Nanobody variants against PTS ascorbate transporter subunit IIB

Target, PTS ascorbate transporter subunit IIB: MNKLNILFVCGAGLGSSFAAQMSTEDVLNKLGVEAKLDHVDISSAVSMKPDIIITAENFRSQFEKFSLDSSTDIIYLRNIVSKPEIEEKITPVLTAKGVM

Starting nanobody binder, numbered sequentially along the chain: QVQLQESGGGLVQPGSSLRLSCAASGFTFSESFMHWVRQAPGKGPEWVSIIDDDGGKPNYATSVKGRFSISRDNPSKTLYLQMNSLRPEDSAVYYCARTYAYYDEDDYGGDYDYRGQGTQVTVSS

Modelled complex:
């Protein structure tokens, strides 16, 4: 149980979720944190009970309709390819989960 | 203003290769993630490939993996798609697209905020 499971949900199609995943991978490499990354639809992200869900700000109202597992954290990005924004928002979550 | 212009399509036989180009202007190309998307008649858009800002991390739809190669040249602001072993099912209009990066509470954008007019690829015997 040493690897975090991170799921990306960032749009109607695959492209934005890939972009968010690729940007996050670079940030995690910089931080020295290992994680399993994948991209899925909203209902799959909730049912799979990942450690972290990363998504875009415009999906907030859709995610707020779900009861997330208490161990799942969710991060909303304004700019899904911004490594500075991703680092700023993921760092406290990673610290709280004890992996940095 | 953002402009994307695709070229390099054509009519070819199965098994042939084509190289598509996309000329970009009006934005900082070297800071943008770029995609190829295709659309066949009577079908919705199909994502083909993405490449990150420096070109080090390409990714592909399973239908084209191993046959297509995405690349970019940031000094010339040009995106490429090398298409090998073309099949009739690859026939489509091919678009390059910029990742839709900015979301706020009033923005319901899709995966791409800009795309070009497309270039036609037809694979037929």
């Amino acid at each position: 149980m040493n690897k975090l499971n991170i799921l990306f949900v960032c749009g109607a199609g695959l492209g934005s979720s890939f972009a968010a995943q690729m940007s996050t991978e670079d940030v995690l490499n910089k931080l020295g944190v290992e994680a399993k990354l994948d991209h899925v639809d909203i209902s799959s992200a909730v049912s799979m009970k990942p450690d972290i869900i990363i998504t875009a700000e415009n999906f907030r109202s859709q995610f707020e309709k779900f009861s997330l597992d208490s161990s799942t954290d969710i991060i909303y990005l304004r700019n899904i390819v911004s490594k500075p924004e991703i680092e700023e928002k993921i760092t406290p979550v990673l610290t709280a989960k004890g992996v940095m | 203003q953002v402009q994307l212009q695709e070229s390099g399509g054509g009519l070819v036989q199965p098994g042939s290769s084509l190289r598509l180009s996309c000329a970009a202007s009006g934005f900082t190309f070297s800071e943008s993630f770029m995609h190829w998307v295709r659309q066949a008649p009577g079908k919705g858009p199909e994502w083909v490939s993405i490449i990150d800002d420096d070109g080090g991390k390409p990714n592909y739809a399973t239908s084209v993996k191993g046959r297509f190669s995405i690349s970019r040249d940031n000094p010339s602001k040009t995106l490429y798609l090398q298409m090998n072993s073309l099949r009739p099912e690859d026939s489509a209009v091919y678009y390059c697209a910029r990742t839709y990066a900015y979301y706020d509470e009033d923005d319901y954008g899709g995966d791409y905020d800009y795309r070009g007019q497309g270039t036609q690829v037809t694979v037929s015997s």

All structures and binding effects here are computed predictions, not experimental measurements.

1. Which label fits D52N: beneficial, detrimental or neutral? Result: Neutral in the prediction, so the parent stays. In CDR2, binder Asp52 lies near the like-charged target Asp26. Asn52 removes that charge and only brushes target Met22, suggesting that relieving the repulsion is not enough by itself.

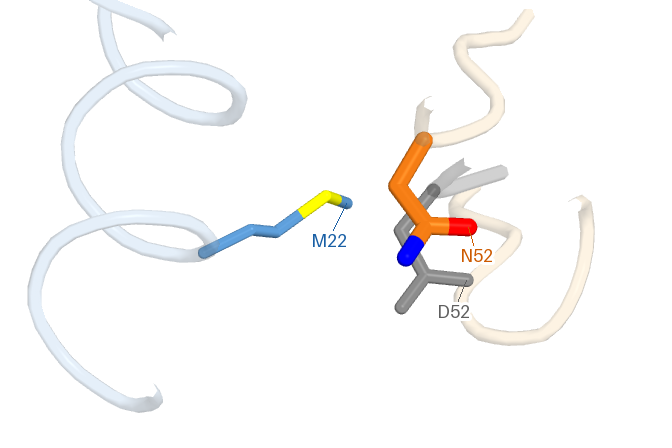
D52N beside target Met22, with the old side chain in gray, the new one in orange and the target residue in blue. These views use one predicted model apiece and draw its polar contacts as dashes; only those that persist from model to model count as bonds in the text.

2. Would I regret ordering G110D? Result: No, predicted binding improves, and this candidate becomes the parent. Neither glycine nor aspartate at this CDR3 position keeps a lasting contact with the target, so the contacts do not explain the gain.

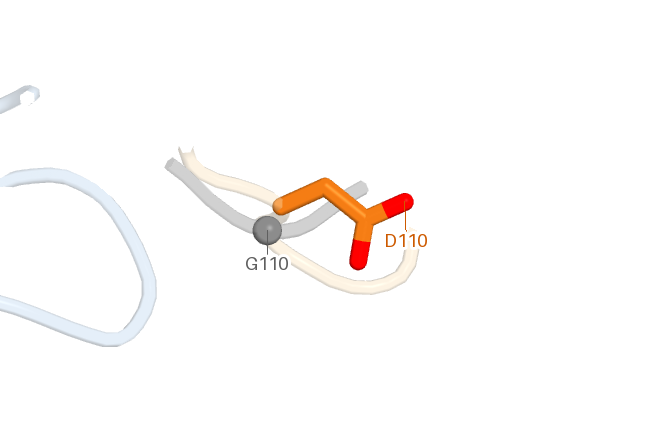
G110D, with no target residue near enough to draw.

3. Is T99L expected to keep, gain or lose binding? Result: Likely to lose binding, and the parent stays. In CDR3, Thr99 grazes target Ala19 and Val81, whereas the larger Leu99 rests against target Ser16 and Ala19. Binder Ile50 also shifts its contact from target Phe18 to Gly15, a rearrangement that may be costly in this parent.

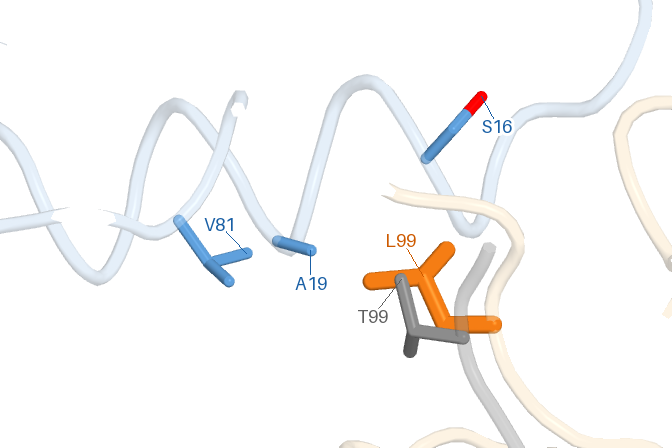
T99L with target Ser16, Ala19 and Val81.

4. Is A101P + E105D beneficial, detrimental or neutral? Result: Predicted to be detrimental, so it is set aside. In the parent's CDR3, Ala101 makes a backbone hydrogen bond with target Ile80 and touches target Val81. Binder Glu105 forms a salt bridge with target Arg60, close to the like-charged target Glu57. The candidate cannot be placed reliably on the target, and neither edit can be singled out.

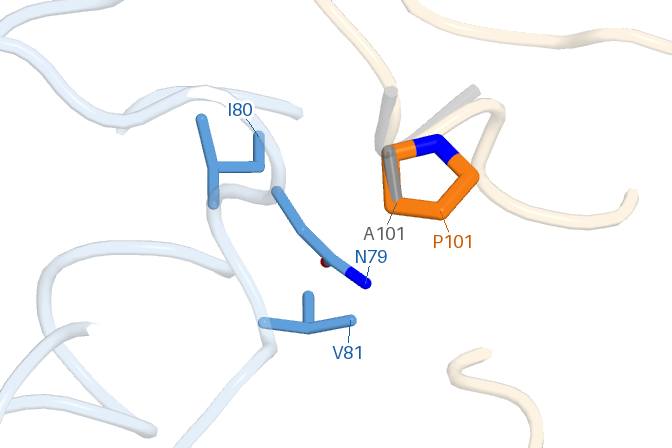
A101P with target Asn79, Ile80 and Val81.

5. Would I regret ordering A101M + Y102L + D111M? Result: Probably; predicted binding gets far worse, and the parent stays. Before these CDR3 edits, Ala101 bonds to the backbone of target Ile80, Tyr102 skims target Arg78 and Asn79, and Asp111 hydrogen-bonds to target Ala12, Gly13 and Ser16. No dependable bound structure emerges afterward, so the cause is unresolved.

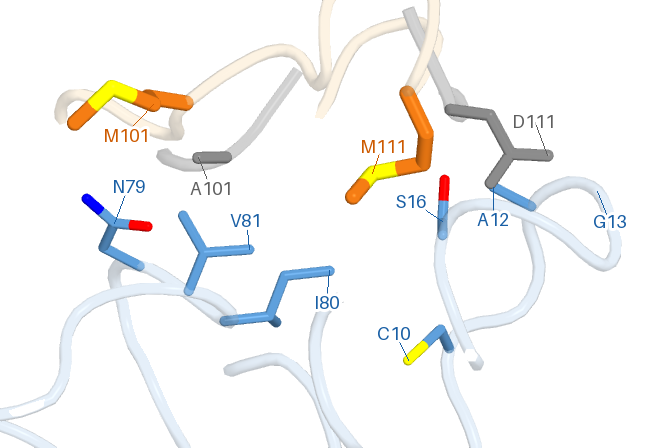
D111M and A101M with target Cys10, Ala12, Gly13, Ser16, Asn79, Ile80 and Val81.

6. Should D52N + P58A + T99L keep, gain or lose binding? Result: A large gain is predicted, making this the parent. In CDR2, Asn52 touches target Met22 more lightly than Asp52 did, and Ala58 just reaches it, where Pro58 had no stable contact. Binder Leu99 settles against target Ala19, Ile50 trades target Phe18 and Met22 for Gly15, and binder Asp104 gains a backbone hydrogen bond with target Asn58. Neither D52N nor T99L helped alone, so removing the rigid proline may matter, or the edits may work only together.

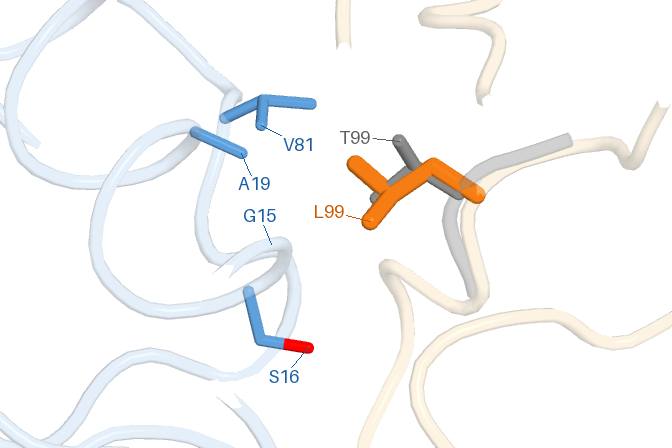
T99L with target Gly15, Ser16, Ala19 and Val81.

7. Which label fits L99N + G109L: beneficial, detrimental or neutral? Result: Strongly detrimental in the prediction; the parent stays. Binder Asn99 swaps nonpolar contact with target Ala19 for a hydrogen bond to target Ser16. Further along CDR3, Leu109 presses on target Ala12, which Gly109 hardly reached, and binder Phe33 loses target Val81. The new bond may not repay the lost packing, though either edit could be responsible.

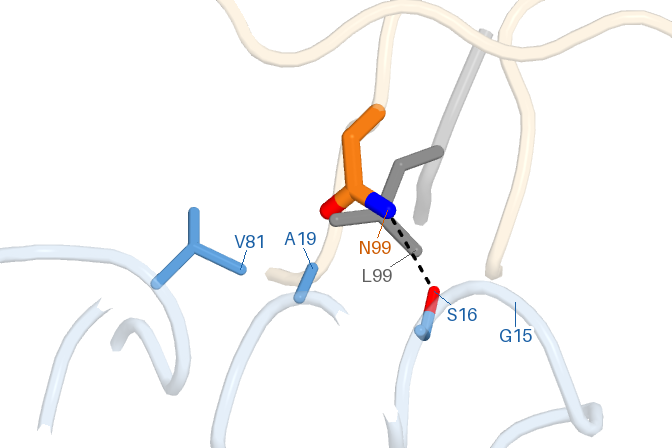
L99N with target Gly15, Ser16, Ala19 and Val81.

8. Is Y100R + D111M an order I would regret? Result: No, modelled binding improves, and both edits carry forward. In CDR3, Arg100 only grazes target Ile80, much as Tyr100 did. Binder Met111 gives up the aspartate's hydrogen bonds to target Gly13, Gly15 and Ser16 for faint contact. These contacts offer no clear reason for the gain.

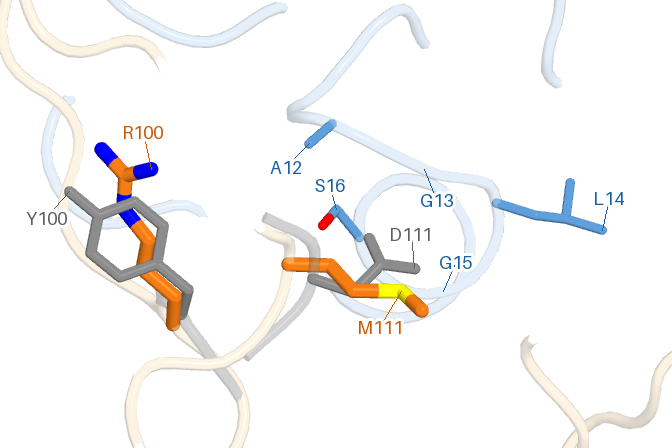
D111M and Y100R with target Ala12 through Ser16.

9. Is F33S + Y108F expected to keep, gain or lose binding? Result: Likely to lose a great deal, so the parent stays. In CDR1, Phe33 lies against target Ala19, Met22 and Val81, a nonpolar patch that the small Ser33 scarcely reaches. In CDR3, Phe108 leans on target Asn58 and Phe59, where Tyr108 made only glancing contacts, and binder Glu105 loses its salt bridge. Uncovering the patch is a plausible cause, but this pair does not isolate it.

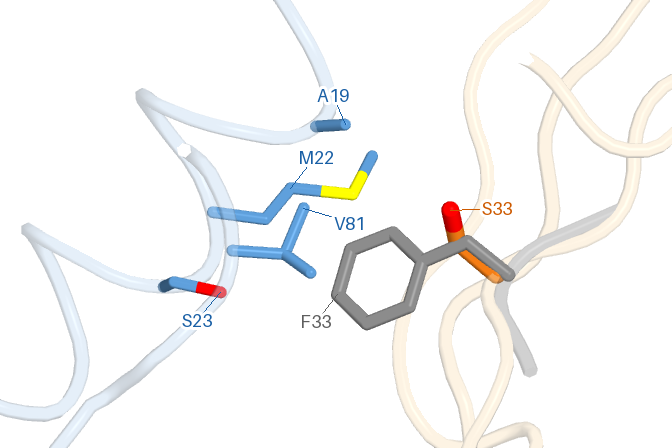
F33S with target Ala19, Met22, Ser23 and Val81.

10. Is I50M + K57N + M111R beneficial, detrimental or neutral? Result: Predicted to be very detrimental, and it is dropped. The parent's Ile50 sits against target Gly15 and Ala19, its Met111 makes only light contact, and its Lys57 forms salt bridges from CDR2 to target Glu25 and Asp26. Uncharged asparagine cannot make those bridges, which may contribute, but there is no trustworthy model of this complex.

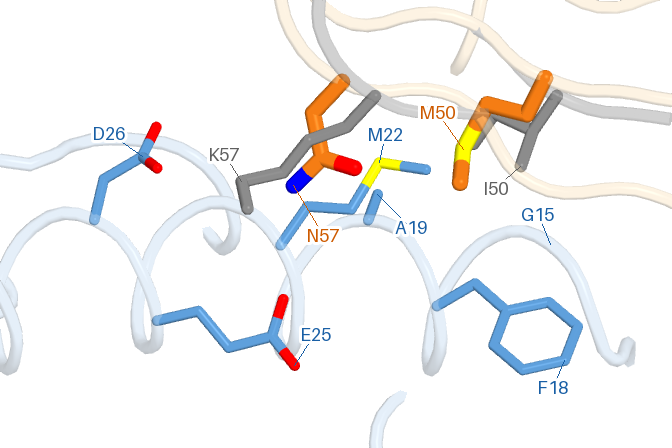
I50M and K57N with target Gly15, Phe18, Ala19, Met22, Glu25 and Asp26.

11. Would I regret ordering N59S? Result: Not really; predicted binding is about the same, and the parent stays. In CDR2, Asn59 and Ser59 both rest on target Phe18, so either small polar side chain seems adequate.

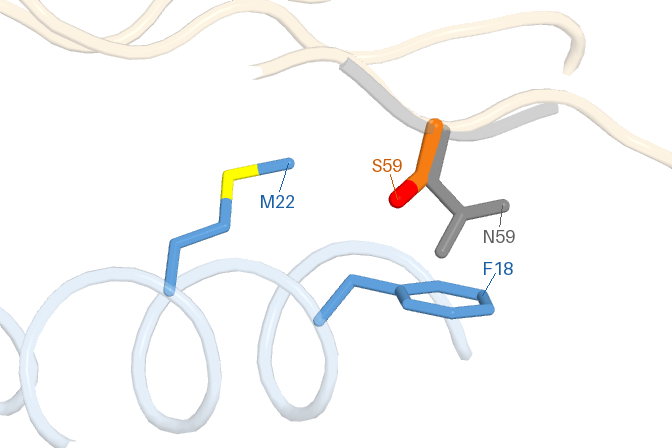
N59S with target Phe18 and Met22.

12. Should A101P + M111D keep, gain or lose binding? Result: It is expected to keep it, and the parent stays. Binder Pro101 preserves the backbone hydrogen bond with target Ile80, presumably through its carbonyl, since proline has no amide hydrogen. Binder Asp111 replaces light contacts with a hydrogen bond to target Gly15. Proline is tolerated here, so the loss in candidate 4 may reflect E105D or the different surrounding sequence.

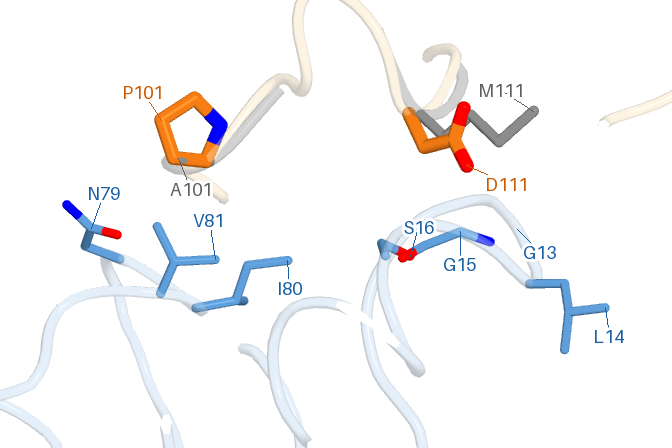
A101P and M111D with target Gly13 through Ser16 and Asn79 through Val81.

13. Which label fits A101Y + G109V: beneficial, detrimental or neutral? Result: Strongly detrimental as modelled; the parent stays. Binder Tyr101 keeps the backbone bond to target Ile80 and adds contact with target Val81. Binder Val109, like the glycine, has no lasting target contact, and binder Glu105 loses its bridge to target Arg60. Added bulk at either position may distort CDR3.

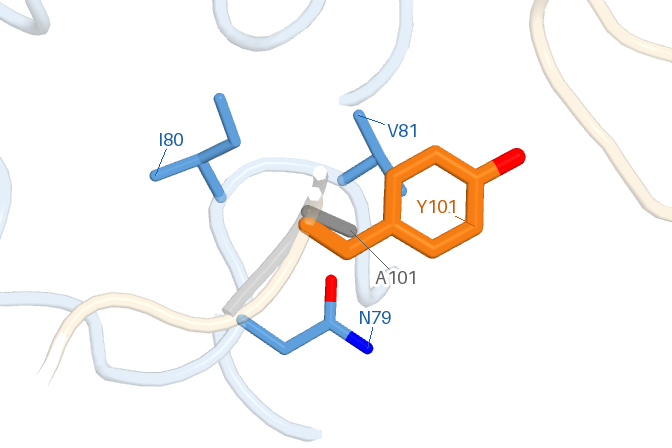
A101Y with target Asn79, Ile80 and Val81.

14. Would I regret ordering F33N + N52Y + Y103F? Result: Probably; computed binding is far worse, and the parent stays. The parent's Phe33 covers the nonpolar patch and its Asn52 brushes target Met22. Its Tyr103, in CDR3, nestles against target Ala56, Asn58 and Ile80 while making a backbone bond with target Arg78. The candidate has no reliable bound arrangement; losing the Phe33 ring is one possible reason.

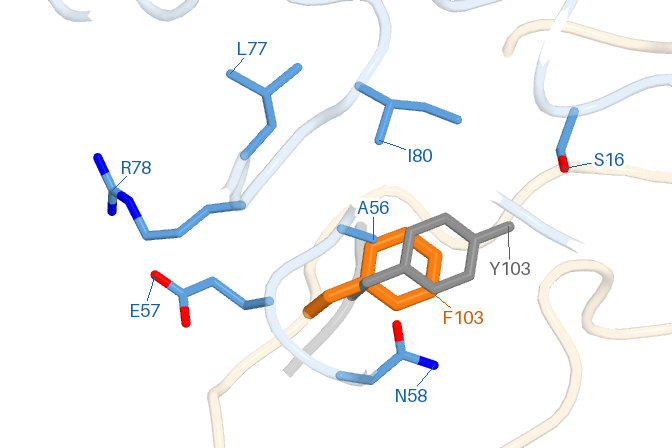
Y103F with target Ser16, Ala56, Glu57, Asn58, Leu77, Arg78 and Ile80.

15. Is Y108F expected to keep, gain or lose binding? Result: Likely to keep it, and the parent stays. Binder Tyr108 skims target Asn58, Ser61 and Gln62, while Phe108 sits more firmly on target Asn58 and Phe59. Binder Glu105 loses both its bridge to target Arg60 and its closeness to target Glu57, so gains and losses may cancel. This points to F33S as the likelier problem in candidate 9.

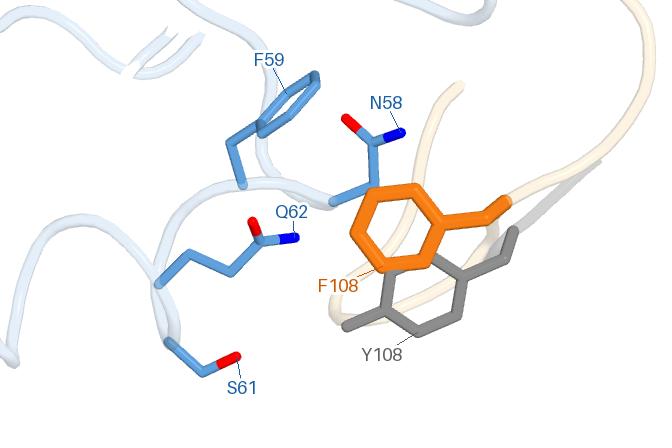
Y108F with target Asn58, Phe59, Ser61 and Gln62.

16. Is F33Y + N59Y + Y103L beneficial, detrimental or neutral? Result: Predicted to be very detrimental, so it is set aside. Binder Tyr33 still covers the patch and adds a hydrogen bond to target Ser23, while binder Tyr59 reaches target Met22 as well as Phe18. Binder Leu103 keeps the tyrosine's packing partners, but its backbone bond moves from target Arg78 to Asn58, and the binder's Glu105 bridge disappears. The added contacts do not rescue the candidate, and no single edit can be blamed.

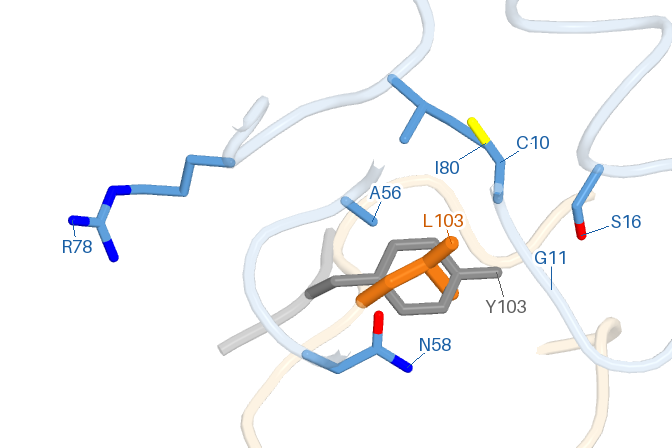
Y103L with target Cys10, Gly11, Ser16, Ala56, Asn58, Arg78 and Ile80.

17. Is F33G an order I would regret? Result: Probably; predicted binding falls sharply, and the parent stays. Lacking a side chain, binder Gly33 loses contact with target Ala19, Met22 and Val81, and the binder's Glu105 bridge also goes. This lone edit is the clearest evidence that the patch needs covering by a large nonpolar group.

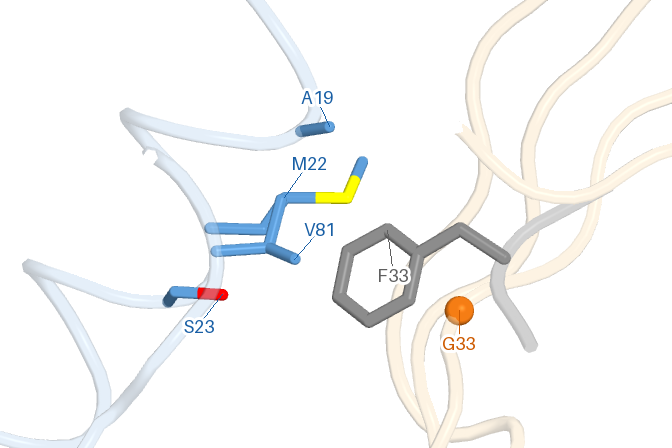
F33G with target Ala19, Met22, Ser23 and Val81.

18. Should N59I keep, gain or lose binding? Result: It is expected to lose binding, so the parent stays. Binder Ile59 retains the asparagine's contact with target Phe18 and adds target Met22, so contacts alone do not explain the loss. Since serine was tolerated, this position may prefer a small polar group.

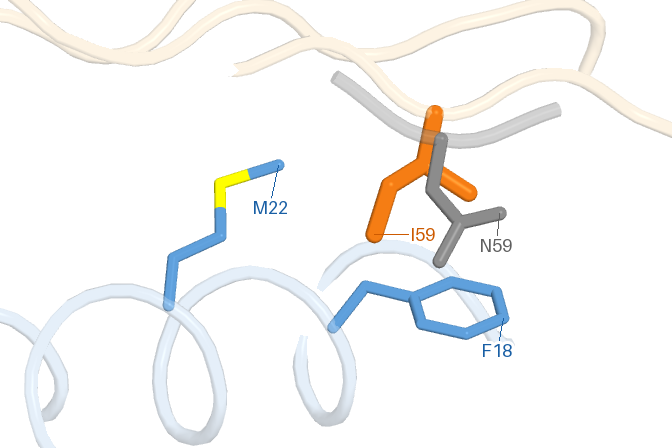
N59I with target Phe18 and Met22.

19. Which label fits I50L + N52S + Y103L: beneficial, detrimental or neutral? Result: Strongly detrimental in the prediction; the parent stays. Binder Leu50 adds target Phe18 and Met22 to the isoleucine's contacts, and binder Ser52 brushes target Met22 as Asn52 did. Binder Leu103 keeps the tyrosine's partners and adds a backbone bond to target Asn58, while the binder's Glu105 bridge is lost. Every candidate replacing Tyr103 fares badly, suggesting that it matters, though it is never edited alone.

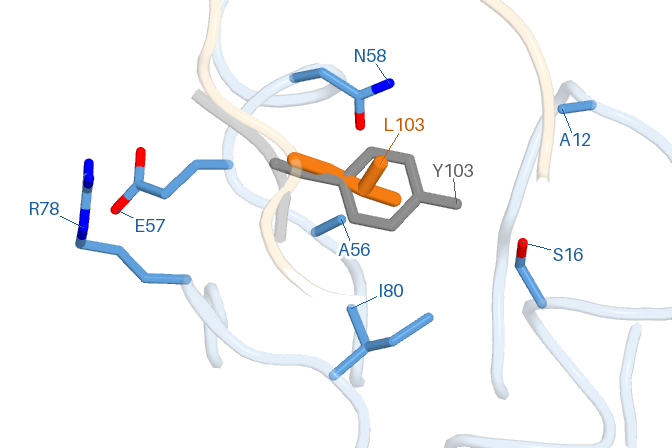
Y103L with target Ala12, Ser16, Ala56, Glu57, Asn58, Arg78 and Ile80.

The best design overall is candidate 8, which carries D52N + P58A + T99L + Y100R + G110D + D111M and is predicted to bind far better than the start, with a confidently modelled interface.

Its sequence: QVQLQESGGGLVQPGSSLRLSCAASGFTFSESFMHWVRQAPGKGPEWVSIINDDGGKANYATSVKGRFSISRDNPSKTLYLQMNSLRPEDSAVYYCARLRAYYDEDDYGDMYDYRGQGTQVTVSS

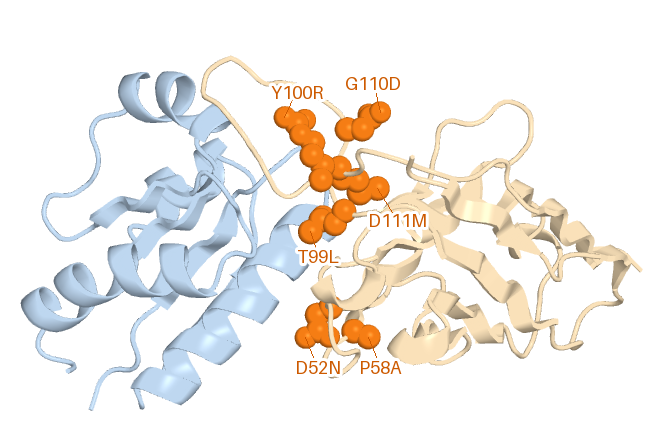
The whole final complex, with the target in pale blue, the binder in pale orange and side chains that differ from the start as orange spheres.

The predictions favor a binder that covers the target helix from Leu14 to Asp26 with mostly nonpolar side chains. Binder Phe33, over target Ala19, Met22 and the nearby Val81, has the strongest support. Binder His35, Trp47, Ile50 and Leu99 complete that surface, although Leu99 is favored only in combination with other edits. Alongside them, positive Lys57 on the binder suits target Glu25 and Asp26, and a small polar residue at binder position 59 sits well beside target Phe18.

In CDR3, the predictions favor keeping the backbone hydrogen bonds from binder positions 101, 103 and 104 to target Ile80, Arg78 and Asn58, with a compact residue at 101 and probably tyrosine at 103. Aspartate at 110 helps without steady contact, and position 108 accepts tyrosine or phenylalanine. The predictions disfavor shrinking Phe33 or placing isoleucine at 59. Less certainly, since the evidence comes from combined edits, they also disfavor bulk at 101 or 109, asparagine at 99 and loss of the charge at 57. Extra contacts alone are a poor guide to better predicted binding.